Target, the bacterial large ribosomal subunit protein uL22: MESRAISRYNRVSARKARLVADVVRGLPVEQAVHALELMPKKAAPIIQKTILAAVANARQKDEAMGMSEADFVISEIIVEEGPTQKRIRARAQGRAFRIRKRTSHIKVTVAAGVETDNAAAGE

Starting binder, a 117-residue nanobody numbered sequentially along its chain: QVQLQESGGGLVQAGGSLRLSCKASGITFSAHLTTWYRQAPGKERELVALILITGSTNTVDSVKGRFTISRDNVQNTVYLEMNNLKPEDTAVYYCNAYNPAIIKIYWGQGTQVTVSS

In silico complex, binder last:
């Protein structure tokens, strides 16, 4: 069972967002959320919110009722380049520059059914 | 057969230090995301620190500057160094290893840490 959420038009470049996405790709949701809370990166809170939205969407389905974040893994996370926003910034002496503000879209899929083994001493 | 064995817990006075060890057999920590969790009586399990496959580490704010996670790939062991321990650190501490290639989590049995005031 899978579920998805999308965060569009994020004010972070796709390249920078992918660096954070790569760290959490494939992780269990619970671990990914905590890992993201510890990262001082602009994309981290964005990706965290998107993961939790995907879990919330999954928990609305009958087959996932009663599941917790611990029951999900991040099965897919895709970062796409969004529109580049162009801004004018004035400087001293009346000169102006254009600056580019890149954006990104972040698509997260979560899946239930993390395989858990209790590795017991003495087995 | 995968086994994760925590050790190094015990009773310590506030302000003291302990080093927890998690030794693995059947897997190699160099291929796993490894996490220390703890669970105090009557509370939910909480993440304390993690070490990525790359070796980068993170710790939660409540233990930042006091706890350090590290990995020894030669001895196939992950450590949690705990300094300046406080009574609120009292919990069972668990080692967790996650293999993203096969989407599989392994848990140890836990080691008790008790910090007296």
């Amino acid at each position: 069972m899978e579920s998805r959420a999308i965060s569009r038009y994020n004010r972070v470049s796709a390249r920078k967002a992918r660096l954070v996405a790569d760290v959490v790709r494939g992780l269990p949701v619970e671990q990914a959320v905590h890992a993201l809370e510890l990262m001082p990166k602009k994309a981290a809170p964005i990706i965290q919110k998107t993961i939790l939205a995907a879990v919330a969407n999954a928990r609305q389905k009958d087959e996932a009722m009663g599941m917790s974040e611990a029951d999900f893994v991040i099965s897919e996370i895709i970062v796409e380049e969004g529109p580049t926003q162009k801004r004018i910034r004035a400087r001293a002496q009346g000169r102006a520059f254009r600056i580019r503000k890149r954006t990104s879209h972040i698509k997260v899929t979560v899946a239930a059914g993390v395989e858990t083994d209790n590795a017991a001493a003495g087995e | 057969q995968v086994q994760l064995q925590e050790s190094g817990g015990g009773l310590v006075q506030a302000g003291g230090s302990l080093r927890l060890s998690c030794k693995a057999s059947g897997i190699t920590f160099s291929a796993h995301l490894t996490t220390w969790y703890r669970q105090a009586p009557g509370k939910e399990r909480e993440l304390v620190a993690l070490i990525l496959i790359t070796g980068s580490t993170n710790t939660v704010d409540s233990v930042k500057g006091r706890f350090t996670i590290s990995r020894d790939n030669v001895q196939n062991t992950v450590y949690l160094e705990m300094n300046n321990l406080k009574p609120e650190d009292t919990a069972v501490y668990y080692c967790n290893a996650y293999n993203p290639a096969i989407i599989k989590i392994y848990w140890g049995q836990g080691t008790q840490v008790t910090v007296s005031s």

The site on the target included a helical face (Q31, H34, A35, L38), the adjacent loop (R25 to P28), strand residues V73 to S75 and the stretch from V114 onward. The starting binder set CDR1 and CDR2 against the loop and helix, while CDR3 reached from the loop to V114 and paired its backbone with E115 and D117. All structures and effects below were computed from predicted interfaces, and none was measured.

Round 1 combined N58H and T59A in CDR2 with Y98N in CDR3 and was predicted to be damaging. Binder N58 had rested on target L38, T59 had grazed it, and Y98 had covered L27 and P28. The variant could not be placed reliably, so blame could not be assigned, and the start remained the running best.

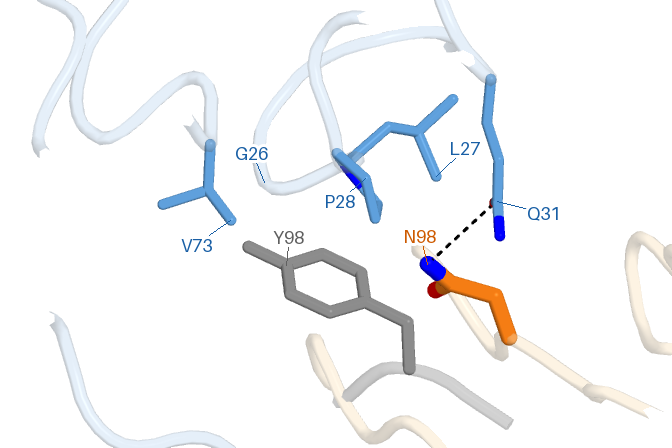
Y98N near target L27 and P28, with the old side chain gray, the new one orange and target residues blue, as in all close-ups. In every panel, a dashed line is a polar contact in that particular model; the discussion ignores those that don't recur across predictions.

In round 2, I103L in CDR3 was computed to be favorable and became the running best. Isoleucine had touched target V73, whereas leucine lay against R25, and framework L47 gained contact with E30. Moving the side-chain branch away from the backbone may have let CDR3 settle differently.

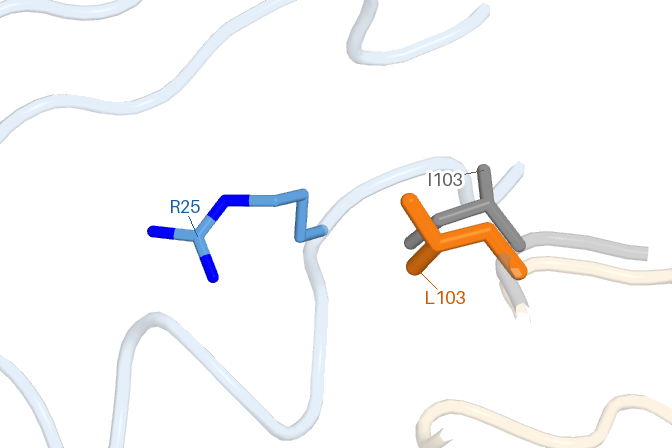
I103L and target R25, with the earlier binder overlaid on the variant's pose.

Y106D, in round 3, was predicted to be neutral and was not kept. With L103 in place, neither tyrosine nor aspartate at this CDR3 position touched the target consistently, which probably explained why such different side chains fared alike.

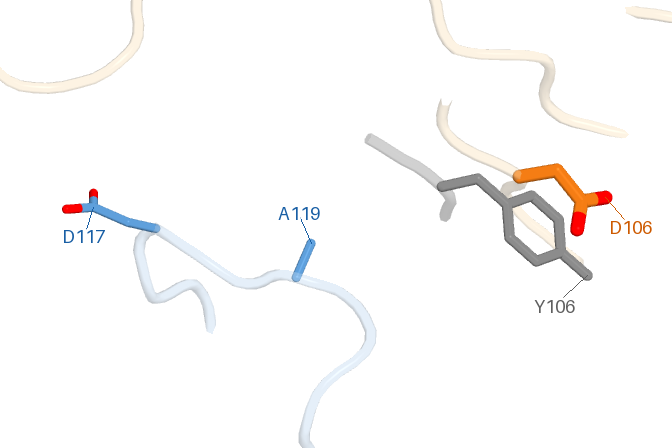
Y106D with target D117 and A119.

Round 4 tried Y98H, which was expected to hurt and was dropped. Binder Y98 had hydrogen-bonded to the backbone of target R25 and leaned on L27. The shorter histidine may have been unable to do both, though the variant's placement was too uncertain to tell.

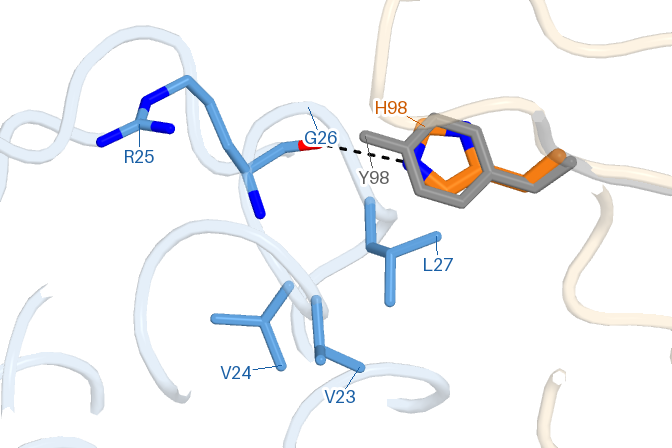
Y98H beside target R25, G26 and L27.

L33N in CDR1, round 5, was predicted to be strongly deleterious. Leucine had made a hydrophobic contact with target L27, for which a small polar amide is a poor substitute. That was a plausible cause, but no dependable pose emerged, and L33 stayed.

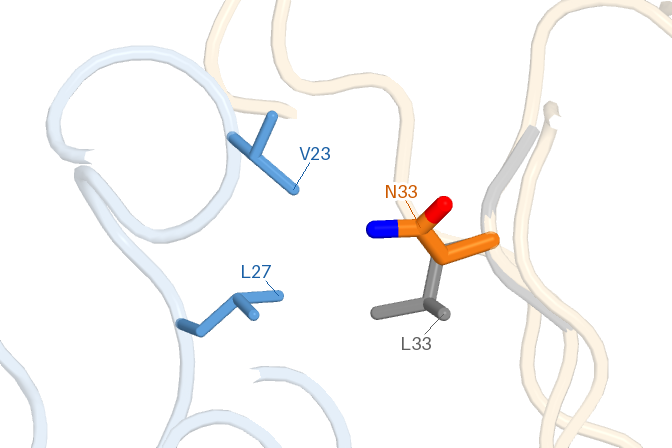
L33N near target V23 and L27, with the variant overlaid on the earlier pose.

Round 6 joined L33M, L50Y in CDR2 and Y98H, a set predicted to destabilize the complex severely, and it was discarded. Binder L50 had sat on target H34 and A35, while L33 and Y98 shared L27. With three contacts altered and no trustworthy pose, no single cause could be identified.

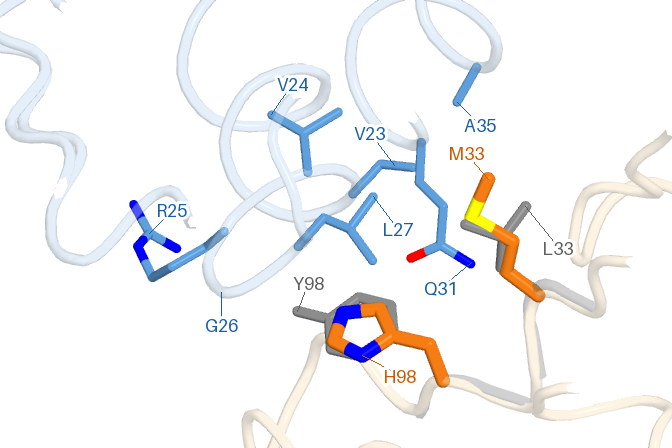
Y98H and L33M with target R25, L27 and Q31, the variant overlaid on the earlier pose.

T34V in CDR1, with L52Y and N58G in CDR2, was computed to be unfavorable in round 7 and was not kept. Binder T34 had no stable contact, but L52 had nestled against target A35 and L38, and N58 had touched L38 and hydrogen-bonded to E37 and the H34 backbone. Glycine cannot supply side-chain bonds, and tyrosine may have crowded the helix, although the resulting pose was uncertain.

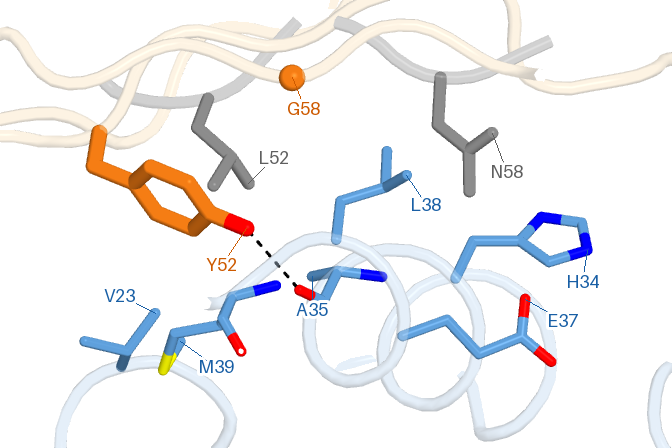
L52Y and N58G along target H34, A35, E37 and L38.

Round 8 tested L33M alone, which was predicted to be damaging. Methionine retained the contact with target L27 and also reached Q31, so the contacts did not explain the setback. The running best kept leucine.

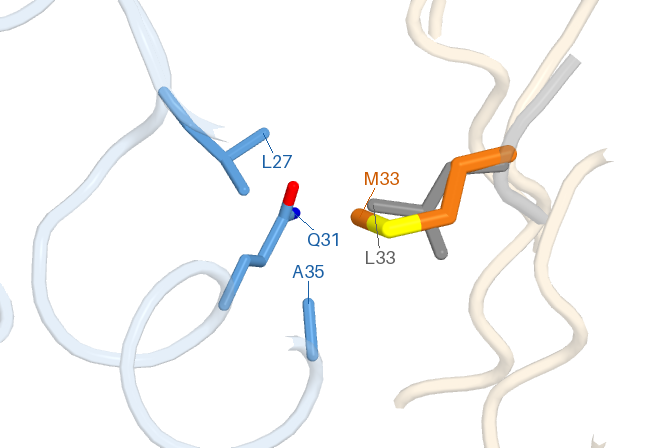
L33M with target L27, Q31 and A35.

P100A in CDR3 was expected to hurt in round 9 and was set aside. Proline had pressed on target V23, whereas alanine only brushed D22 and V23. The ring probably offered both nonpolar surface and a stiffer loop.

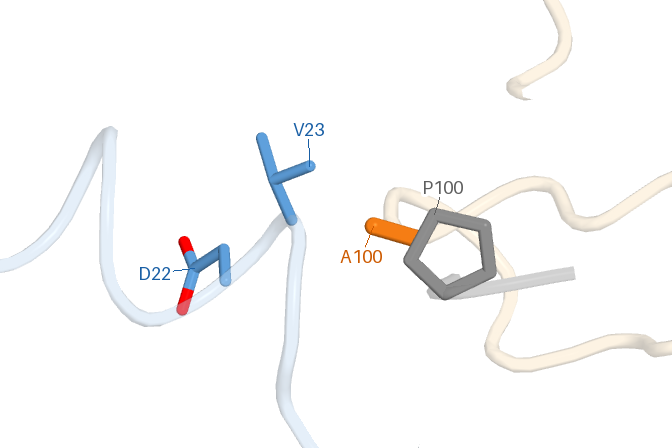
P100A beside target D22 and V23.

In round 10, L33F was predicted to be deleterious and was also left behind. It replaced the leucine on target L27 with a rigid aromatic ring and gave no reliable pose. Hydrophobicity alone seemed insufficient here, since methionine and phenylalanine had both fallen short of leucine.

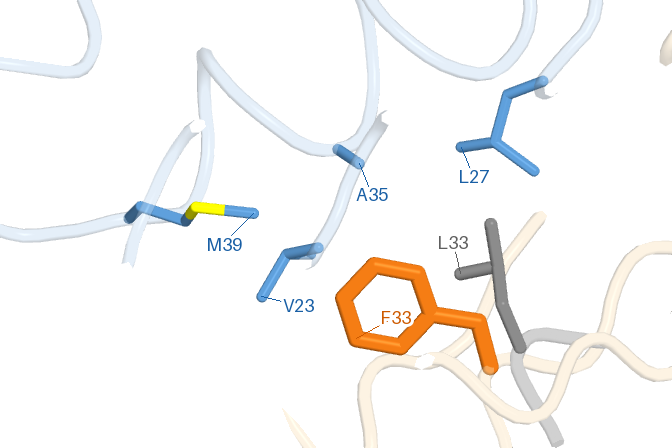
L33F among target V23, L27, A35 and M39.

Round 11 brought together L33M, L50Y and I105T in CDR3, and was predicted to be advantageous, giving a new running best. The binder shifted, and M33 moved from target L27 to P28 and Q31. Where L50 had offered only nonpolar contact with H34 and A35, Y50 lay against Q31 and H34 and hydrogen-bonded to H34 and the Q31 backbone. I105 had merely skimmed G26, but T105 contacted V114 and T116 and paired its backbone with E115 and D117.

Binder N58 and T59 also gained contacts with target H34, and Y98 with P28, while L52 left A35 and L38 and N58 lost its bond to E37. The predicted gain belonged to the combination, which included a methionine that had been unfavorable alone.

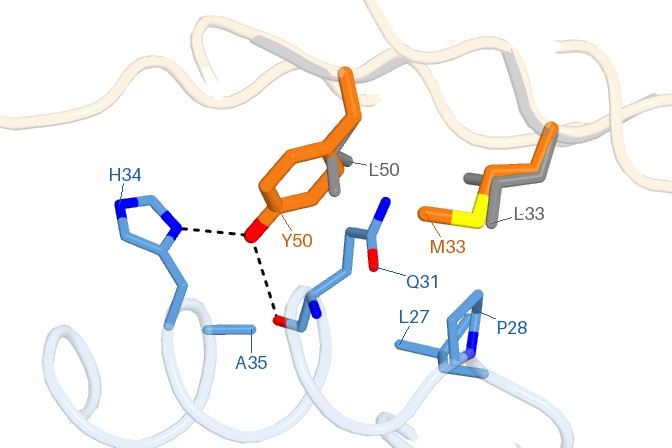
L50Y and L33M with target P28, Q31 and H34, the earlier binder overlaid on the variant's pose.

T105G, in round 12, was computed to be highly unfavorable, so threonine stayed. Glycine kept the backbone bond to target D117 but lost the one to E115 and the packing on V114 and T116. The pose moved, separating binder M33 from P28 and framework Y37 and L47 from Q31. Threonine's branched side chain favors an extended backbone and may have held this segment in register.

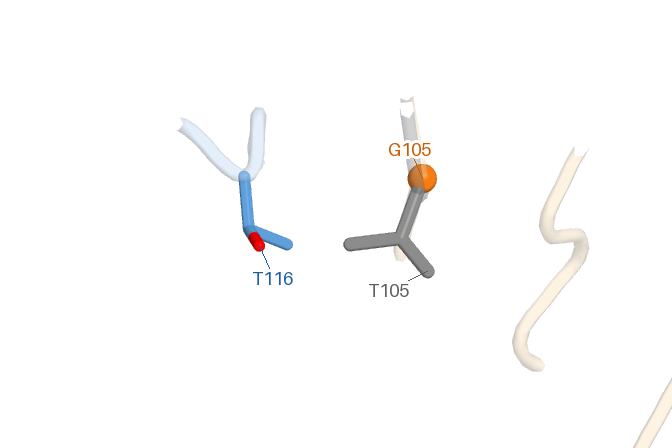
T105G and target T116, with the earlier binder overlaid on the variant's pose.

Round 13 applied Y98H to the current running best; it was predicted to be strongly beneficial and was carried forward. Histidine kept tyrosine's hydrogen bond to the target G26 backbone and its contact with P28, but gave up V73 and V114. Binder P100 gained G26 and L27 and Y50 gained A35, while T59 lost its bond to H34, and L103 and K104 let go of E115.

The smaller ring may have let CDR3 sit closer to the target loop in this pose, an advantage it lacked in round 4. This design also differed from the round 6 variant only by I105T, showing how much the prediction depended on that threonine.

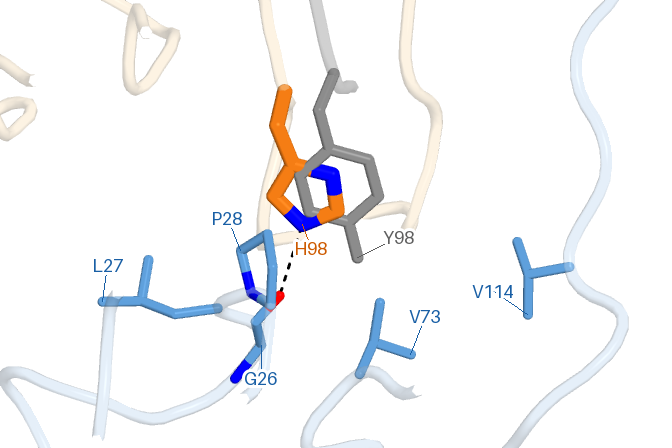
Y98H with target G26, P28, V73 and V114.

L103R was expected to hurt badly in round 14 and was rejected. Leucine had by then come to lie on target G26 and S75. A long, charged side chain may have been hard to accommodate there, but the model found no convincing placement.

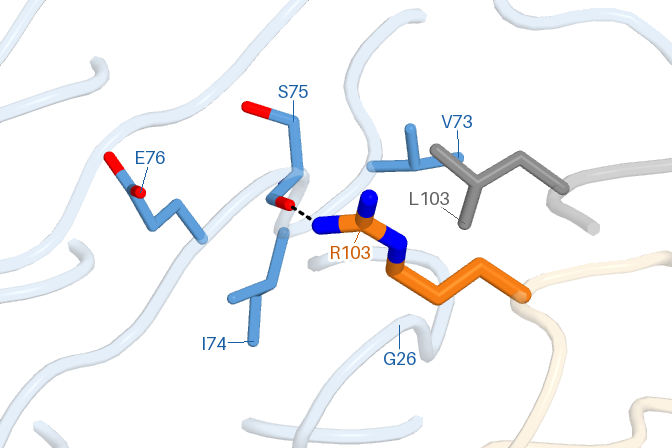
L103R near target G26, S75 and E76.

In round 15, Y50L, N58E and P100E were together predicted to destabilize the complex greatly and were not adopted. L50 touched target A35 and L38 but lacked tyrosine's hydrogen bonds to the helix, and E58 traded H34 for P40 while keeping L38. E100 left G26 and L27 and formed a salt bridge with R25, at the price of sitting near the like-charged D22. The binder shifted, and its M33 and T35 lost hold of Q31, so the damage could have had several sources.

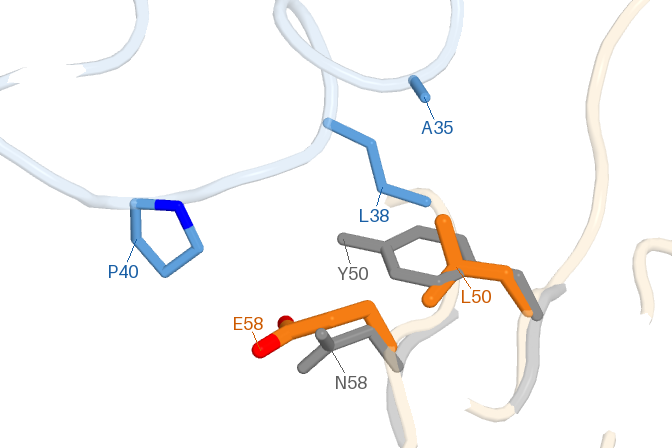
Y50L and N58E with target A35, L38 and P40, the earlier binder overlaid on the variant's pose.

Round 16 combined M33F, N58Y and L103I and was computed to be very unfavorable, leaving the running best unchanged. Binder M33 had spanned target L27, P28 and Q31, N58 had touched H34 and L38, and L103 had covered G26 and S75. Two bulky rings and a branch near the backbone may have disturbed these fits, but without a credible pose their effects could not be separated.

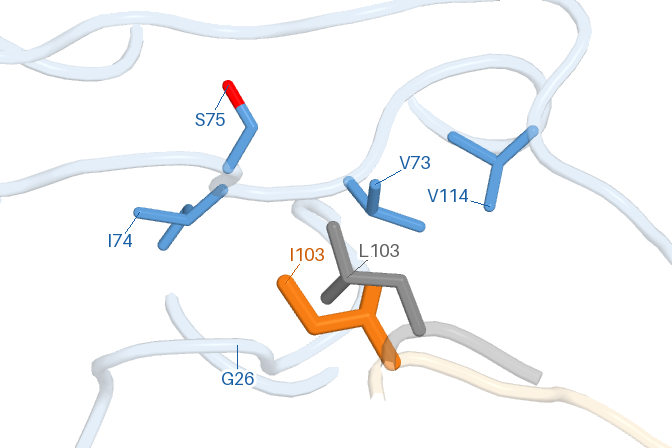
L103I near target G26, V73 and S75.

The best design overall came from round 13 and carried L33M, L50Y, Y98H, I103L and I105T. It was predicted to be far better than the start, with moderate confidence in its interface: QVQLQESGGGLVQAGGSLRLSCKASGITFSAHMTTWYRQAPGKERELVAYILITGSTNTVDSVKGRFTISRDNVQNTVYLEMNNLKPEDTAVYYCNAHNPAILKTYWGQGTQVTVSS

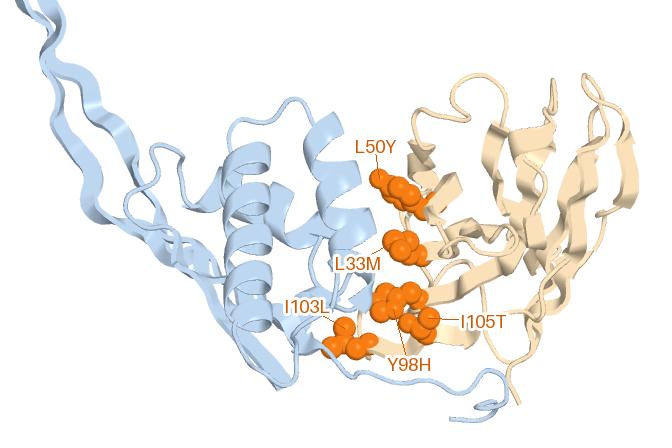
The whole final complex, with the target pale blue, the binder pale orange and side chains that differ from the start as orange spheres.

The predictions favored a binder that gripped the target's helix and adjacent loop together. On the helix, Q31 took hydrogen bonds from binder T35 and Y37 and packing from L47, while tyrosine at 50 supplied both packing and hydrogen bonds across Q31, H34 and A35. Asparagine at 58 lay on H34 and L38, though its replacements were never tested alone. The loop from G26 to P28 suited an aliphatic residue at 33, a ring able to bond to the backbone at 98, proline at 100 and leucine at 103. Threonine was favored at 105, even though it showed no consistent contact in the final complex.

The predictions argued against asparagine or phenylalanine at 33, alanine at 100, arginine at 103 and glycine at 105. They also favored M33 and H98 only in the company of Y50 and T105, so a substitution judged in one pose deserved another look once the pose had moved.